User: The target is PTS fructose transporter subunit IIB from Fannyhessea vaginae: MKILGITACTAGVAHTYMAQDAIIQEAKRRGFDVKVETQGMMGIENEIESEDLEGAQLLIVAADIGVENMDRFTDIPTYECGTNDVIAHITDIFDAALKLVN

The starting binder is a nanobody: QVQLQESGGGLVQPGGSLRLSCIASGRTSGIDAVGWFRQVPGKERTFVSGIDLGSDKTYYVNSVKGRFTISRDRAKNTVYLQMNSLKPEDTAVYYCAADDLRRGEAYWGQGTQVTVSS

Structure prediction before any mutation:
């Protein structure tokens, strides 16, 4: 299974990347392929490109601000939450988000 | 304002160890996360490790897992990065950053150079 993620926070530099790592590590723990883009105070990094969309079955958005360029993902089930939600509750977030696939 | 000061960088051989310190002063009561970042000349800063100060939960980029350990000393307002089994690829300027999410603020230190060379 291939999962995409976006993490975004205007105020927190560390929170953006901690949320990214939480998503990446939980996806790997479950045996999923994963790529997570960050949109923080340093701009867009690890940007999800058109070839990354191929075979992707779920998008998790952990954001505290509006996320840029969401029109890339109109055909992918999307679960939205805040950065602290994935930092504090990553397992529950994945369980909830995976229901969108099934 | 919050001021951050990194220390502990230096020159080490591959396989060596360093411990970086990030000391926070000023209005530190609102800080809820601290991260370490690194920057190679001509490249953007990249995340290395972070700690959530409310839970002490820690986070690492894959390339440093098992080799680096982030920790904190609450009494000293200090966050550490213990760097073991250092590789030439770890050569960079290391920065700490502190988040105050409630105030919508983030603070950076000035950086400390780590050089891993034979």
């Amino acid at each position: 299974m291939k999962i995409l993620g976006i993490t975004a926070c205007t105020a927190g530099v560390a929170h953006t990347y901690m949320a990214q790592d939480a998503i990446i590590q939980e996806a790997k723990r479950r045996g999923f392929d994963v790529k997570v883009e960050t949109q923080g105070m340093m701009g867009i990094e690890n940007e999800i490109e058109s070839e990354d969309l191929e075979g992707a079955q779920l998008l998790i958005v952990a954001a505290d601000i509006g996320v840029e360029n969401m029109d890339r993902f109109t055909d992918i089930p999307t679960y939205e939450c805040g950065t602290n939600d994935v930092i504090a509750h990553i397992t529950d977030i994945f369980d909830a988000a995976l229901k969108l696939v099934n | 304002q919050v001021q951050l000061q990194e220390s502990g960088g230096g020159l080490v051989q591959p396989g060596g160890s360093l411990r970086l310190s990030c000391i926070a002063s000023g209005r530190t009561s609102g800080i809820d996360a601290v991260g370490w970042f690194r920057q190679v000349p001509g490249k953007e800063r990249t995340f290395v490790s972070g700690i959530d100060l409310g839970s002490d939960k820690t986070y690492y980029v894959n390339s440093v897992k098992g080799r680096f350990t982030i920790s904190r000393d609450r009494a000293k307002n200090t966050v550490y990065l213990q760097m073991n089994s250092l590789k030439p690829e770890d050569t960079a300027v290391y920065y700490c950053a502190a988040d105050d999410l409630r105030r919508g603020e983030a603070y950076w230190g000035q950086g400390t150079q780590v050089t891993v060379s034979s």

Where do they meet?

Expert: All structures and binding effects here are predicted, not measured. Numbering runs sequentially along each chain, with no antibody scheme.

The site spans the target's loop at Thr10 to Val13, the helix running from Ala14 through Gln25, and nearby Met42 and Ile87. The binder's CDR3 meets the junction of loop and helix through Asp99 and Leu101, while Ala33 in CDR1 and Tyr59 in CDR2 lie along the helix. Its framework contributes Phe37, Phe47 and Trp108, which cover target Val13, Tyr17, Met18 and Met42.

User: The first trial edits the binder with Tyr59Leu/Asp99Gln. How does it fare?

Expert: It ranks lower than the start, which remains the best design so far. Tyr59 lies against target Met18, Asp21, Ala22 and Ile87, and hydrogen-bonds to the Ile87 backbone. Asp99 hydrogen-bonds to His15 and to the backbone of target Val13, Ala14 and His15. The variant has no reliable predicted placement, and losing either the ring or the charge could be responsible.

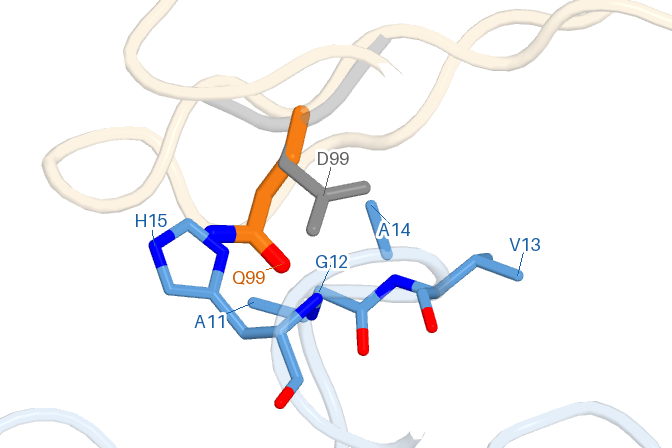
Asp99Gln, laid onto the earlier design's pose near target Ala11 to His15, with the old side chain gray, the new one orange and target residues blue. In every panel, a dashed line is a polar contact in that particular model; only those that persist from model to model count as bonds in the text.

User: What about Ala33His in CDR1?

Expert: This ranks worse and is dropped. Ala33 rests its methyl group against target His15 and Met18. With histidine the binder's position is uncertain, possibly because the ring needs more room than is available.

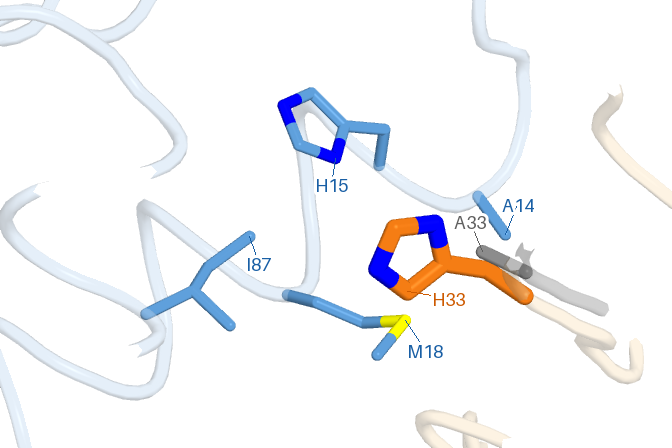
Ala33His with target Ala14, His15, Met18 and Ile87.

User: And Ala106Asn in CDR3?

Expert: It ranks higher and becomes the best design so far. Ala106 only grazes target Ala11, Val13 and Met41. Asparagine sits against Ala11 and Val13 and hydrogen-bonds to the backbone of Thr10 and Ala11, so its amide seems to suit the loop's exposed polar groups. Elsewhere, binder Lys65 gains a salt bridge with target Asp21.

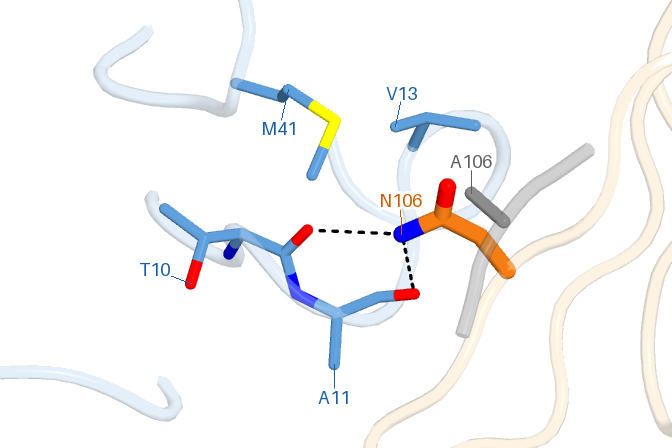
Ala106Asn with target Thr10, Ala11, Val13 and Met41.

User: What does Asp99Gly/Leu101Lys do?

Expert: It ranks far lower, so neither edit stays. Glycine removes the side chain that meets the target backbone, while lysine puts a charge where Leu101 contacts target Ala11 and His15. No dependable pose emerges, and the two effects cannot be separated.

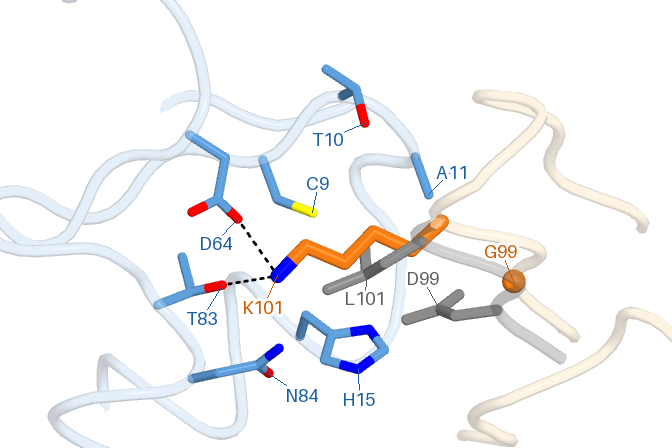
Asp99Gly/Leu101Lys with target Cys9, Thr10, Ala11, His15, Asp64 and Asn84.

User: How about Asp32Pro/Asp52Gln, in CDR1 and CDR2?

Expert: The pair is far inferior by the score and is discarded. Asp32 brushes target His15, and Asp52 leans on target Ile87. The variant's placement is unresolved, and these modest contacts hardly explain so large a drop. Proline might distort CDR1, but that is a guess.

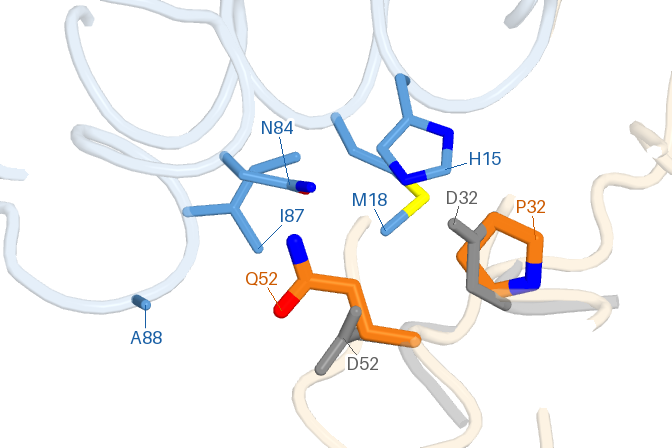
Asp32Pro/Asp52Gln, laid onto the earlier design's pose near target His15, Met18, Asn84, Ile87 and Ala88.

User: What happens with Ala33Ile/Glu105Trp?

Expert: It ranks much worse and is set aside. Isoleucine adds bulk beside target His15 and Met18, and tryptophan replaces a CDR3 glutamate that only skims target Ala11. The pose becomes uncertain. Crowding at position 33 would fit the histidine result, though tryptophan may contribute too.

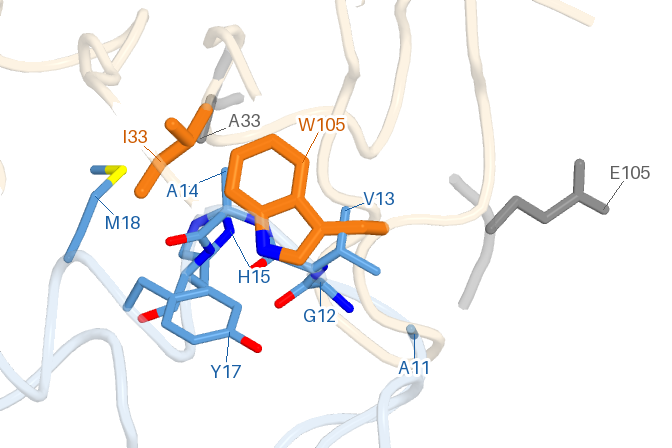
Ala33Ile/Glu105Trp, laid onto the earlier design's pose near target Ala11 to His15, Tyr17 and Met18.

User: And Asp32Asn alone?

Expert: That ranks lower, so Asp32 stays. Both side chains make only glancing contact with target His15. The edit removes a negative charge while keeping nearly the same shape, but the contacts do not explain the loss.

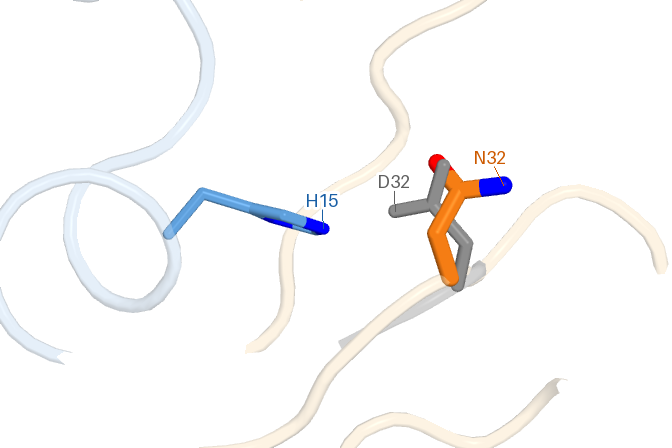
Asp32Asn beside target His15.

User: How does Gly35Val/Asp99Gly compare?

Expert: It ranks far below the best design so far and is dropped. Gly35 in CDR1 lies just within reach of target Ala14, where valine might be cramped, and Gly99 again lacks a side chain for hydrogen bonding. With both changed and no trustworthy pose, neither can be singled out.

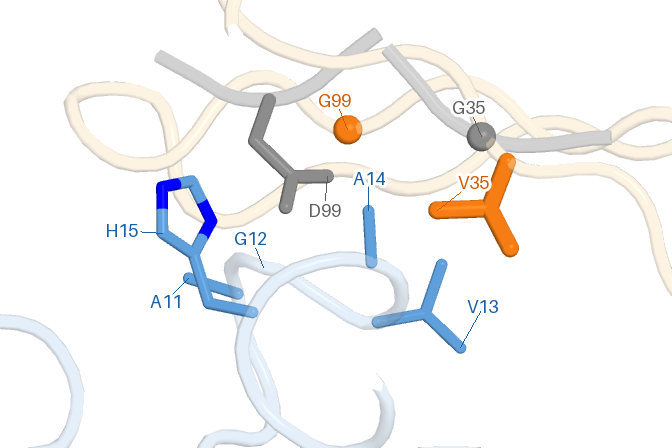
Gly35Val/Asp99Gly with target Ala11 to His15.

User: What about Ile51Val/Leu101Glu?

Expert: This ranks far worse, and neither edit is kept. Position 51 in CDR2 grazes target Met18 either way. Glu101 contacts target Cys9, Thr10 and His15, with new hydrogen bonds to His15 and the backbone of Thr10 and Ala11, but it also approaches the negatively charged target Asp64.

Binder Asp99 gains contact with Ala11, while binder Ala33, Phe37 and Tyr60 lose their links to target Met18, Met42 and Asp21, respectively. Repulsion and those losses plausibly outweigh the new bonds, although the glutamate is not tested alone.

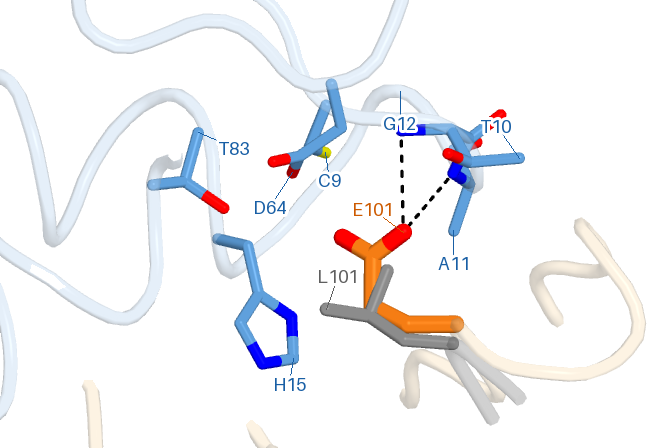
Leu101Glu with target Cys9 to Gly12, His15, Asp64 and Thr83.

User: What does Asp99Ile do by itself?

Expert: It ranks far lower and is discarded. Isoleucine's side chain cannot form aspartate's hydrogen bonds, and the binder has no clear placement. Target Val13 to His15 lead into a helix, where exposed backbone NH groups typically welcome a carboxylate, so a hydrocarbon probably leaves them without a partner.

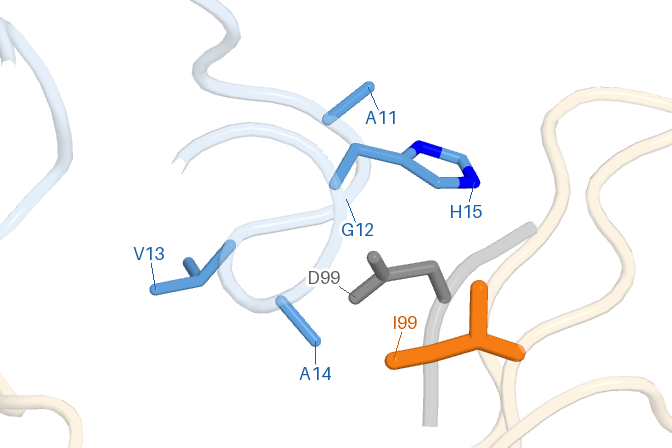
Asp99Ile with target Ala11 to His15.

User: And Asp99Gln by itself?

Expert: It is much inferior by the score, so Asp99 remains. Glutamine can hydrogen-bond, but it is longer and neutral, and again no reliable pose results. Polarity alone appears insufficient at the start of the target helix.

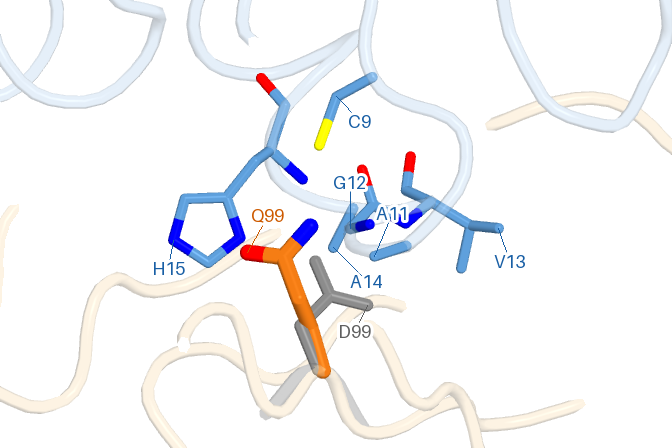
Asp99Gln, laid onto the earlier design's pose near target Cys9 and Ala11 to His15.

User: How does Tyr59Arg/Glu105Asp fare?

Expert: It ranks much lower and is not carried forward. Arg59 keeps contact with target Met18, Asp21 and Ala22 and forms a salt bridge to Asp21, but loses both the contact and the hydrogen bond with Ile87. Binder Lys65 and Tyr60 lose their own bonds to Asp21, and binder Ala33 leaves Met18.

Arginine may simply displace Asp21's existing partners. Position 105 skims target Ala11 as before, though its role is not isolated.

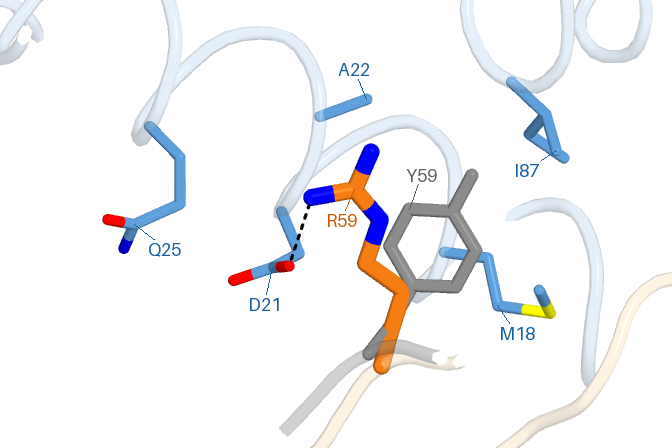
Tyr59Arg with target Met18, Asp21, Ala22, Gln25 and Ile87.

User: What about Ser55Asn/Leu101Met?

Expert: This ranks better, and both edits join Asn106 in the best design so far. Position 55 in CDR2 has no consistent target contact before or after. Met101 keeps leucine's contacts with target Ala11 and His15 and also reaches Cys9, while binder Ala33 loses touch with His15. A flexible, uncharged chain plausibly fits this spot, but an indirect effect of Asn55 cannot be excluded.

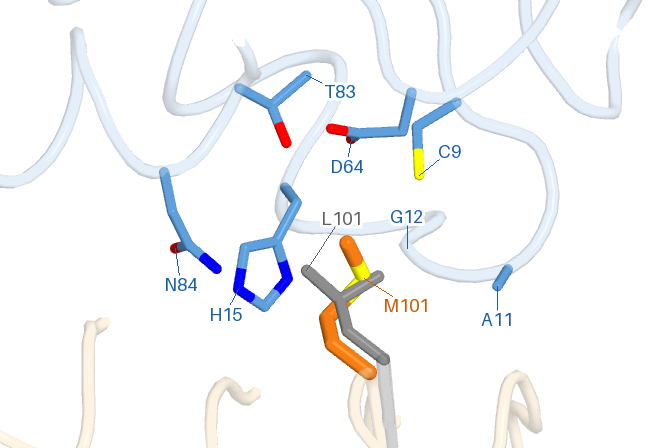
Leu101Met with target Cys9, Ala11, Gly12, His15, Asp64, Thr83 and Asn84.

User: And Gly50Ser/Asn106Lys?

Expert: It ranks far worse, so both edits are dropped. Serine adds a side chain where Gly50 in CDR2 grazes target Met18. Lysine replaces the short amide that bonds to the backbone of target Thr10 and Ala11 and touches Val13. Either could account for the uncertain placement that results.

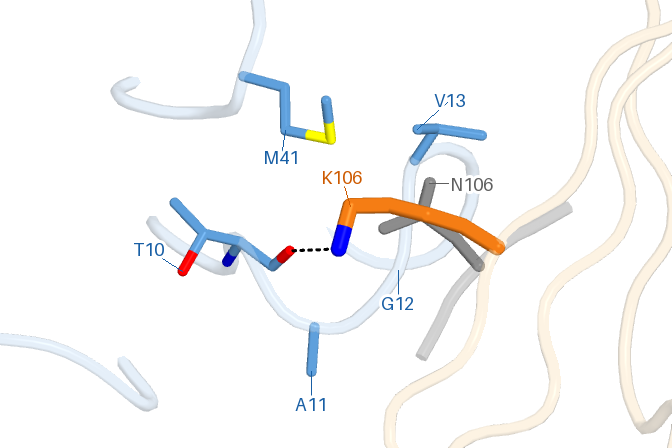
Asn106Lys with target Thr10 to Val13 and Met41.

User: What happens with Asp99Glu?

Expert: It ranks far lower, and aspartate stays. Glutamate keeps the charge but adds a methylene group, and the prediction settles on no dependable pose. Together with the other replacements, this suggests that the backbone of target Val13 to His15 needs a carboxylate at aspartate's reach.

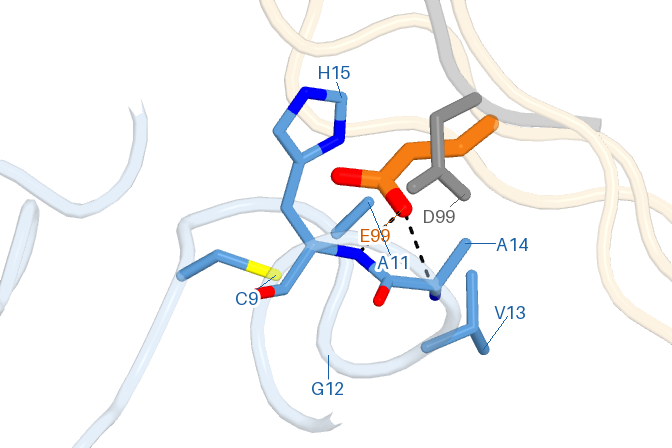
Asp99Glu with target Cys9 and Ala11 to His15.

User: How about Tyr59Phe/Gly104Phe?

Expert: The pair is superior by the score and becomes the best design so far. Phe59 gives up the hydrogen bond to target Ile87 but keeps the ring's contacts with Met18, Asp21, Ala22 and Ile87. In CDR3, Gly104 only brushes target Ala11, whereas Phe104 covers Cys9, Ala11 and Ile65.

Binder Lys57 gains a hydrogen bond to the target Ala88 backbone, and binder Phe37 reaches Ala14. Met101 trades target Ala11 for Asp64, and Asn106 loses its bond to Thr10. Covering more nonpolar surface is a plausible benefit, but neither edit is tested alone.

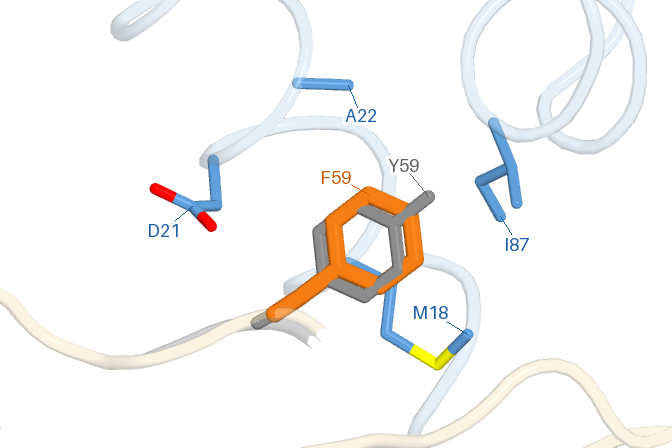
Tyr59Phe with target Met18, Asp21, Ala22 and Ile87.

User: Which design is best overall?

Expert: The one carrying Ser55Asn/Tyr59Phe/Leu101Met/Gly104Phe/Ala106Asn. It ranks far higher than the start, and its interface is predicted with confidence.

Its sequence is: QVQLQESGGGLVQPGGSLRLSCIASGRTSGIDAVGWFRQVPGKERTFVSGIDLGNDKTFYVNSVKGRFTISRDRAKNTVYLQMNSLKPEDTAVYYCAADDMRRFENYWGQGTQVTVSS

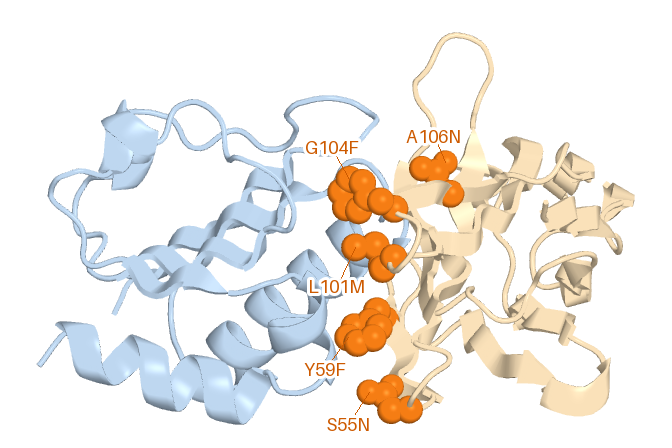
The final complex, with the target pale blue, the binder pale orange and the side chains that differ from the start as orange spheres.

User: What does this target want from a binder?

Expert: Most clearly, the predictions favor aspartate at binder position 99, against the start of the target helix, and they also favor asparagine at 106 for the loop backbone. The top design places uncharged, hydrophobic side chains at 101 and 104 around target Cys9, and an aromatic ring at 59 across Met18 to Ile87, though those choices come from paired edits.

Binder Phe37, Phe47 and Trp108 cover target Val13, Tyr17, Met18 and Met42, while binder Tyr60 and Lys65 engage Asp21. These persist in the top design, but no trial changes them.

The predictions disfavor replacing Asp99, even with glutamate, as well as enlarging Ala33 or swapping Asp32 for asparagine. More tentatively, they argue against a charge at 101, near target Asp64, and against a new salt bridge that costs Asp21 its existing partners.